The surface covered by the binder combined a helical face, neighbouring strands and nearby loops on a putative Se/S carrier protein-like domain-containing protein from Vagococcus. The binder was an antibody Fv, with VH and VL each numbered sequentially. All structures and binding outcomes were predictions, with no affinity measurements behind them.

The target sequence, possibly a single domain, was: MNEYYLLSFDSTHQAIKSETLLKGTDYTFRLIPTPGEITAGCGLTLKTEQDVHAIVDFLKERSITWHGLYQVISESGTKVYQEIK

The starting binder was: VH: EVQLVESGPALVKPTQTLTLTCSFSGFSFSGSVVIISWIRQPPGKALEWLALILNYYDFDYITYSSSLKTRLTISKDTSKSQVVLTMTNMDPVDTATYYCARDILDPEIGVGGFDLWGRGTLVTVSS VL: QPVLTQPPSASGTPGQRVTISCSGSSSNTLSYGVSWYQQVPGTAPKLLIYGSSIRPSGVPDRFSGSKSATSASLAISGLQSEDEADYYCAALDSILADVTVFGGGTKLTVL

Modelled complex:
């Protein structure tokens, strides 16, 4: 099964700051256009295939705010988006 | 020298479509993250934000004022360093000075503000 | 759409300190910072403050900003005649994010 995580943001400015901070680390991620299937405040969403909780903890320590956190599971060509608390 | 300049008609009749162009120099879409907004101001009244276009490397993101979204279209021409706003079904209440502005987009701070404005262009809608 | 409320006018004499308030309609209205703009009549707005308290390069340090949960304030110390202008606050809409909302503006008169 293909599995990855999405972190949506409330503003473009917070998404860009997060990218800048994460580029200084060994974490793997990219910013993508926000999928229509999730809720967000802006058009930029962080995608990662690694353990997202490490990334979330890193960003939280640096006062980043976000909108939502999602796990995406793709099976038989169908994507399921599950919000994580 | 970094600059924004608005251009378009000074006079529009009711029901016509307005097209405004924001031309910028001293920076470009190429190789950068850029946000351009349109903002208007009726004579003697407050500023009103209309729309933005975000240029993010491989894709664009666009947002409109919720009250005006059915009448607005924003686009860009990367080769000309231009952003274009189209507003349909103009009415006398749309008489205003129209500005384009660049968002500061400070990656260290994570908050924004319009740090560069064009001089504005007055559009009068009159029967 | 959220509302940013400013007093319609303010006044002071040269050398005094003047504050201009900006009040949000809810506790979340100012969550992503406040920006302040000076507009001399007949000209485009000029950014004075962003991120609630940050001055961009070229803005005199007699301009300062602060914020609480629902209110922001622009302070102008050592008031000068050229400070006579309209002042606007702005913030992101906390619900529609990336949408900017402006306050109604404050006309500052220097007596």
């Amino acid at each position: 099964m293909n599995e990855y995580y999405l972190l949506s943001f409330d503003s473009t400015h917070q998404a860009i700051k997060s990218e800048t901070l994460l580029k200084g680390t060994d974490y793997t991620f990219r910013l993508i256009p926000t999928p229509g299937e999730i809720t967000a405040g802006c058009g930029l969403t962080l995608k990662t295939e690694q353990d997202v909780h490490a990334i979330v903890d890193f960003l939280k320590e640096r006062s980043i705010t976000w909108h939502g956190l999602y796990q995406v599971i793709s099976e038989s060509g169908t994507k399921v988006y599950q919000e994580i608390k | 020298e970094v600059q924004l300049v608005e251009s378009g008609p000074a006079l529009v009749k009711p029901t016509q479509t307005l097209t405004l162009t924001c031309s910028f120099s001293g920076f470009s879409f190429s190789g950068s993250v850029v946000i351009i907004s349109w903002i208007r101001q009726p004579p003697g009244k407050a500023l009103e934000w209309l729309a933005l276009i975000l240029n993010y490397y491989d894709f664009d993101y666009i947002t409109y004022s919720s009250s005006l979204k059915t009448r607005l279209t924003i686009s860009k021409d990367t080769s000309k360093s231009q952003v274009v706003l189209t507003m349909t079904n103009m009415d006398p209440v749309d008489t205003a000075t129209y500005y384009c502005a660049r968002d500061i987009l400070d990656p260290e701070i994570g908050v924004g503000g319009f740090d560069l404005w064009g001089r504005g262009t007055l559009v009068t809608v009159s029967s | 759409q959220p509302v940013l409320t400013q007093p319609p006018s303010a006044s002071g004499t040269p050398g005094q300190r003047v504050t201009i308030s900006c009040s949000g309609s809810s506790s979340n209205t100012l969550s992503y910072g406040v920006s302040w703009y000076q507009q001399v009549p007949g000209t485009a707005p000029k950014l004075l403050i962003y991120g609630s308290s940050i001055r961009p390069s070229g803005v005199p340090d007699r301009f300062s900003g602060s914020k609480s949960a629902t209110s922001a304030s622009l302070a102008i110390s050592g008031l000068q005649s050229e400070d006579e202008a309209d002042y606007y606050c702005a913030a992101l809409d906390s619900i529609l994010a990336d949408v900017t909302v402006f306050g109604g503006g404050t006309k500052l008169t220097v007596l």

Each design was built on the best so far, the template, and compared with it.

We began with G to T at position 110 of VH, in CDR-H3, where the glycine backbone hydrogen-bonded to target Q14. Here the substitution sharply lowered predicted binding. No reliable complex emerged, perhaps because the loop needed glycine's small size or unusual backbone angles.

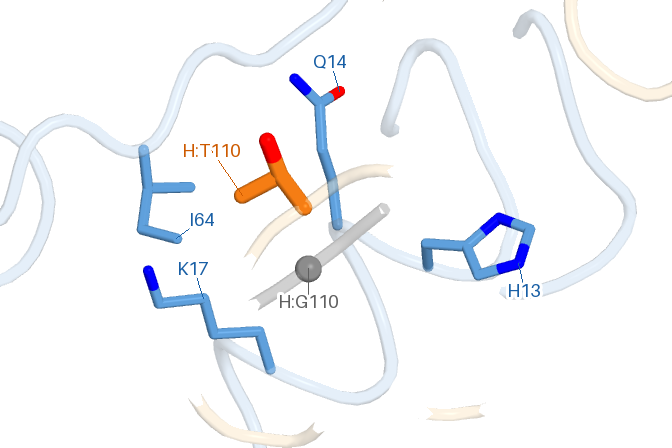
VH G to T at position 110 near target H13, Q14 and K17, with the old side chain gray, the new orange and the target blue. In every panel, a dashed line is a polar contact in that particular model; the text goes by what most predictions agree on, which may be fewer bonds.

Next came F to Y at position 59 of VH, where the CDR-H2 phenylalanine lay against target I32, P33 and L44. The predicted effect on binding was neutral, and the template stayed. Tyrosine kept only P33, while VL A97 gained target S11. Keeping the ring may have made the hydroxyl tolerable.

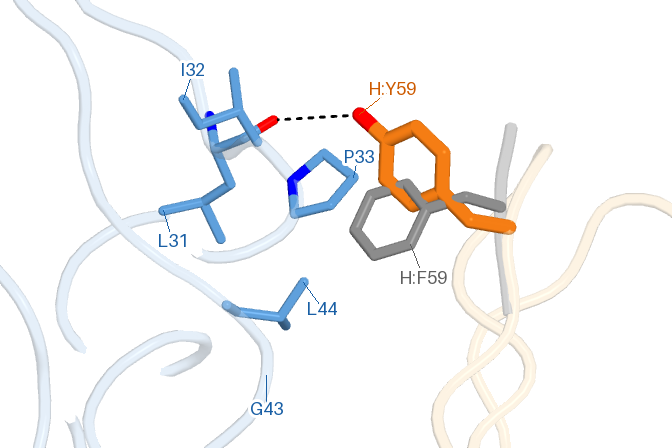
VH F to Y at position 59, with target I32, P33 and L44.

In the same loop we tried Y to N at position 56 of VH. The tyrosine touched target I16, E19, L31 and L44 and hydrogen-bonded to E19. With asparagine in place, the binder was expected to bind far worse. Its placement became uncertain; a short amide probably could not replace the ring's reach and packing.

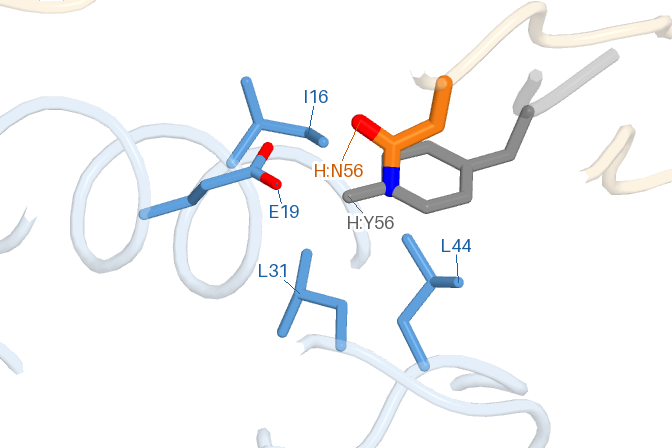
VH Y to N at position 56, with target I16, E19 and L31.

Then came F to Q at position 59 of VH, again replacing the ring over target I32, P33 and L44. Compared with the template, this produced much looser predicted binding. No dependable arrangement was found, and a flexible, polar side chain likely suited that greasy patch poorly.

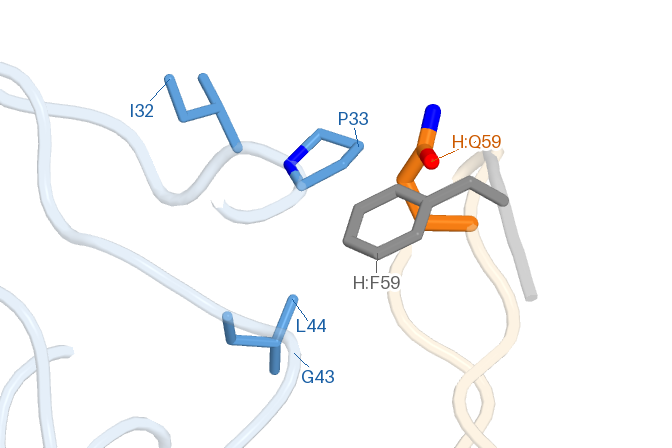
VH F to Q at position 59, with target I32, P33 and L44.

The next design combined VH substitutions L to F at position 54, Y to E at position 61 and G to A at position 110. The old residues met target T12 and L44, C42 and G43, and Q14, respectively. The computed call was that binding went far down. The complex was unresolved, and although losing the glycine was a suspect, blame could not be assigned.

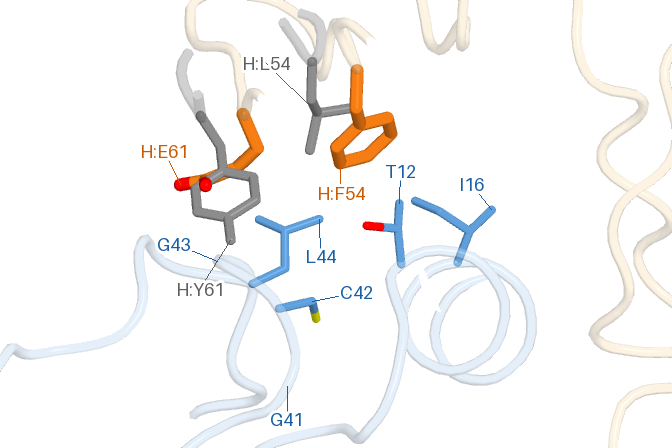
VH L to F at position 54 and Y to E at position 61, with target T12, C42, G43 and L44.

Turning to VL, we tried Y to H at position 32, where the CDR-L1 tyrosine touched and hydrogen-bonded to target D10. Here the substitution raised predicted binding, and this became the template. Histidine stayed against D10 without the hydrogen bond, and VH V33 reached target I16. The smaller polar ring may have fitted better beside the acidic residue.

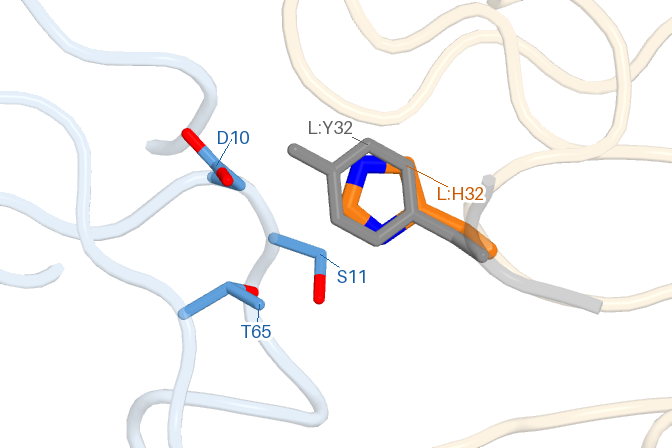
VL Y to H at position 32, with target D10 and S11.

Back in VH, we combined F to W at position 59, G to K at position 110 and G to F at position 112. The phenylalanine covered target I32, P33 and L44, G110 bonded to Q14, and G112 grazed H13. The modelled effect on binding was strongly negative. No convincing complex formed; added bulk may have crowded the interface, but no substitution was isolated.

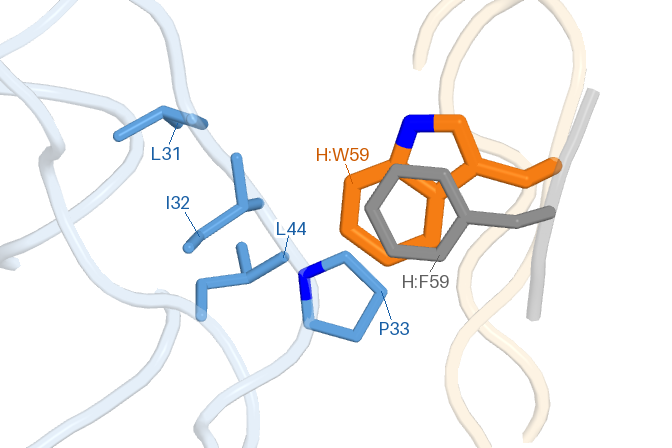
VH F to W at position 59, with target I32, P33 and L44.

We then tried S to N at position 94 of VL, a CDR-L3 serine without lasting target contact. With asparagine there, the binder was predicted to bind about the same, so serine stayed. The new residue also remained clear of the target, which probably explained the indifference.

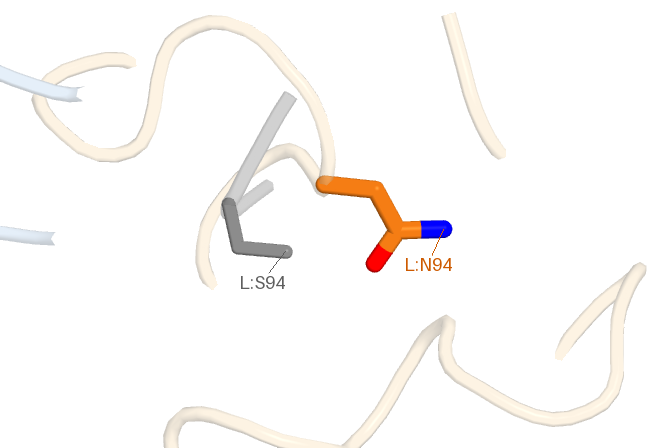
VL S to N at position 94, with no target residue close enough to draw.

Next was G to L at position 110 of VH, the backbone partner of target Q14. Against the template, it gave far looser modelled binding. No trustworthy placement appeared. Polar threonine and greasy leucine had now fared alike, suggesting that the trouble was having a side chain at all.

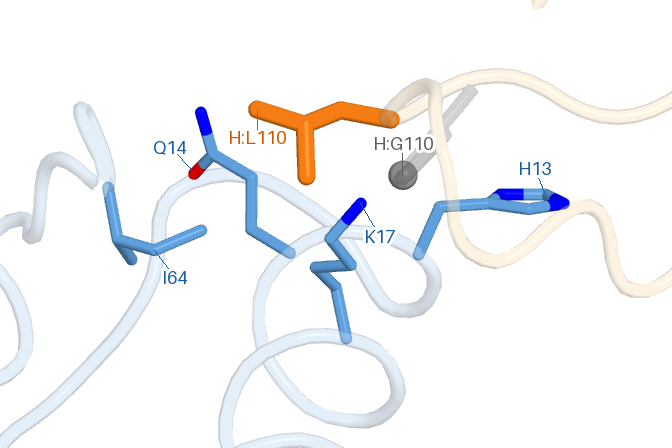
VH G to L at position 110, with target H13, Q14 and K17.

Another VH design joined F to L at position 59, Y to V at position 61 and G to N at position 112. The phenylalanine touched target I32, P33 and L44, the tyrosine touched G43, and the glycine skimmed H13. The prediction had binding far down. Leucine lost L44, valine added it to G43, and asparagine pressed against H13. VH L105 lost H13 and VH V33 lost I16, so a looser hold on the helix may have contributed, though the cause was not isolated.

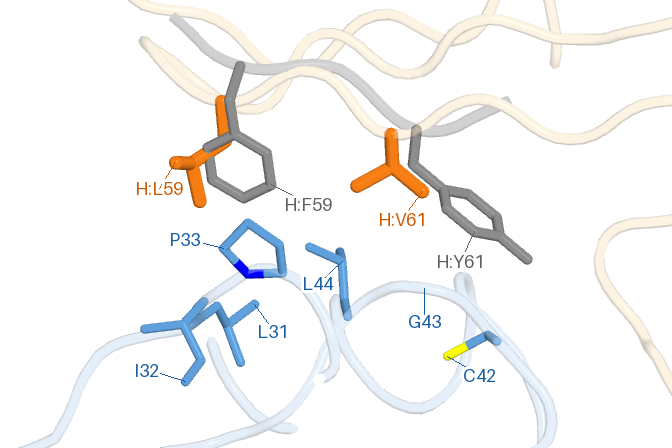
VH F to L at position 59 and Y to V at position 61, with target I32, P33, G43 and L44.

We moved to P to T at position 107 of VH, a CDR-H3 proline resting on target T20. Here the substitution increased predicted binding and was carried forward. Threonine settled on target I16, which VH V33 and Y56 released, and the VH I109 backbone hydrogen-bonded to target K17. VL contacts around target S11 and C42 also shifted. Removing proline's rigid ring perhaps let the loop follow the helix better.

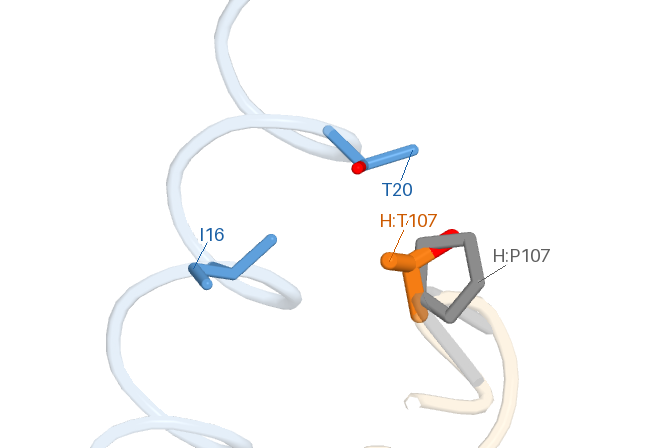
VH P to T at position 107, with target I16 and T20.

Then came Y to H at position 56 of VH, where tyrosine now touched target E19, L31 and L44 and still hydrogen-bonded to E19. The computed effect on binding was positive, giving a new template. Histidine kept L31 and the E19 bond but released L44. VH V33, Y57 and F59 gained target I16, K23 and L31, respectively, while VH L54 loosened and the K17 bond disappeared. Unlike asparagine, histidine offered a hydrogen-bonding ring, and its compactness may have let neighbours approach.

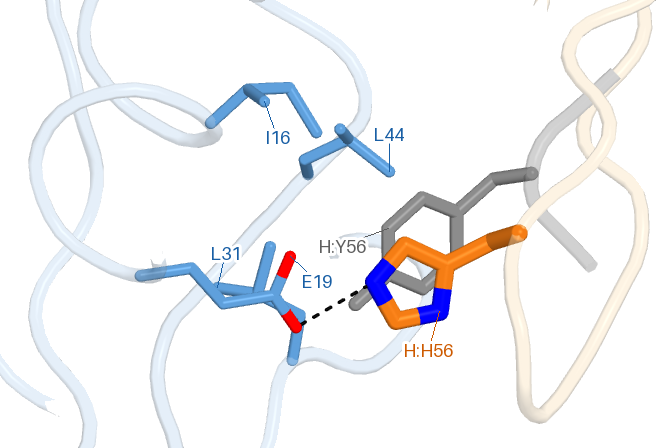
VH Y to H at position 56, with target E19, L31 and L44.

We next tried L to V at position 105 of VH, which leaned on target H13 and I16. With valine in place, the binder was expected to bind worse, and leucine stayed. Valine made no stable contact, VH D103 lost its packing on H13, and VH Y57 left target K23. The shorter side chain was probably unable to reach the helix.

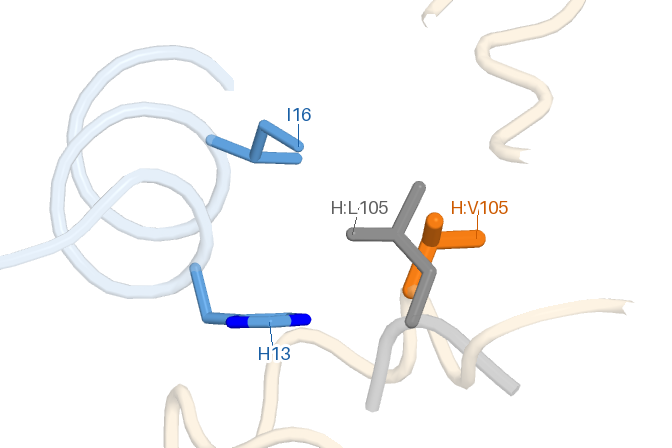
VH L to V at position 105, with target H13 and I16.

The following design combined VH substitutions V to I at position 33, L to V at position 54 and I to F at position 109. V33 touched target I16, L54 only brushed T12 and L44, and I109 brushed Q14 and K17. Compared with the template, predicted binding was about equivalent, and none was kept. Isoleucine retained I16, and the other replacements remained marginal. VH Y61 gained a hydrogen bond to target T12, perhaps offset by lost packing on target K23 and C42.

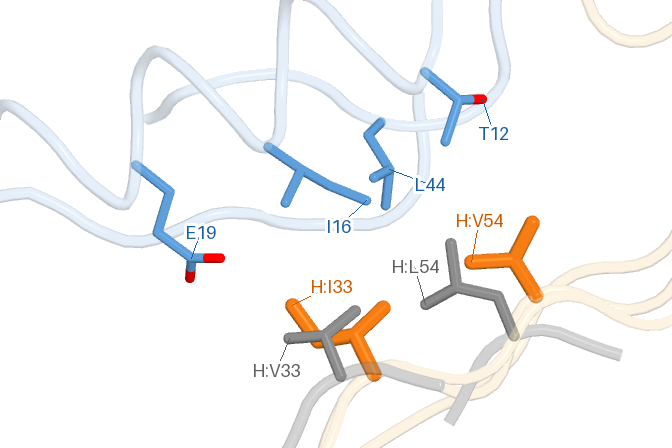
VH V to I at position 33 and L to V at position 54, with target T12, I16 and L44.

We also combined Y to L at position 61 of VH with L to N at position 92 and D to E at position 98 of VL. The tyrosine covered target G43 and L44, and the leucine grazed S11 and H13. The aspartate touched C42 and hydrogen-bonded to T12 and the G43 backbone. The computed call was that binding went up, and all were kept. VH L61 preserved the tyrosine's contacts, VL N92 stood clear, and VL E98 added packing on T12 to the aspartate's interactions, while VH V33 and L105 lost target I16. Glutamate's extra reach may have helped, but the credit belonged to the combination.

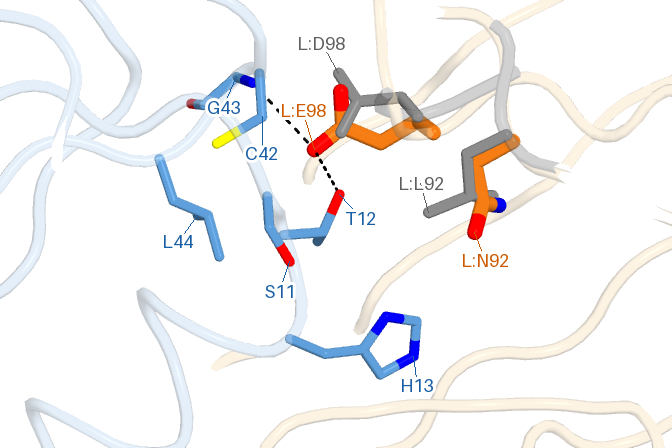
VL D to E at position 98 and L to N at position 92, with target T12, H13, C42 and G43.

That design was the best overall, predicted to bind far better than the start through a confidently modelled interface. It carried VH H56, L61 and T107, the threonine now resting on target T20, and VL H32, N92 and E98.

Its sequence was: VH: EVQLVESGPALVKPTQTLTLTCSFSGFSFSGSVVIISWIRQPPGKALEWLALILNHYDFDLITYSSSLKTRLTISKDTSKSQVVLTMTNMDPVDTATYYCARDILDTEIGVGGFDLWGRGTLVTVSS VL: QPVLTQPPSASGTPGQRVTISCSGSSSNTLSHGVSWYQQVPGTAPKLLIYGSSIRPSGVPDRFSGSKSATSASLAISGLQSEDEADYYCAANDSILAEVTVFGGGTKLTVL

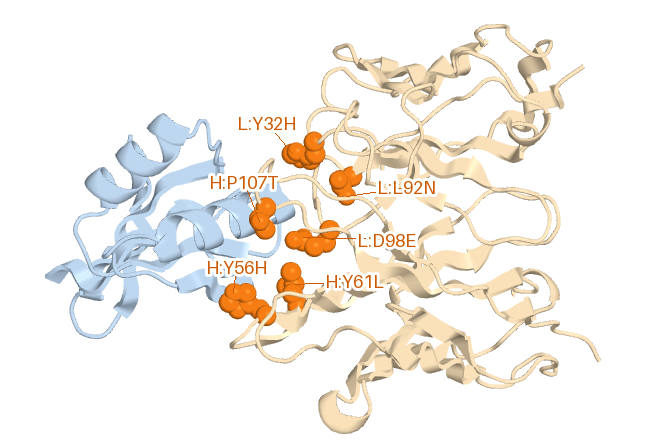
The final complex, with the target pale blue, the binder pale orange and the substituted side chains as orange spheres.

So what did this target want? Along its helix, the predictions favored glycine at VH 110 for the backbone bond to Q14, threonine over proline at VH 107, and leucine over valine at VH 105, with VH D103 bonding to target H13. Toward the strands, they favored rings: histidine at VH 56 between target E19 and L31, and phenylalanine or tyrosine at VH 59 over target P33. At the loops, they favored VL H32 beside target D10 and, as part of a combination, VH L61 with VL E98 around target T12, G43 and L44. Above all, they argued against adding a side chain at VH 110 or replacing the ring at VH 56 or 59 with an amide.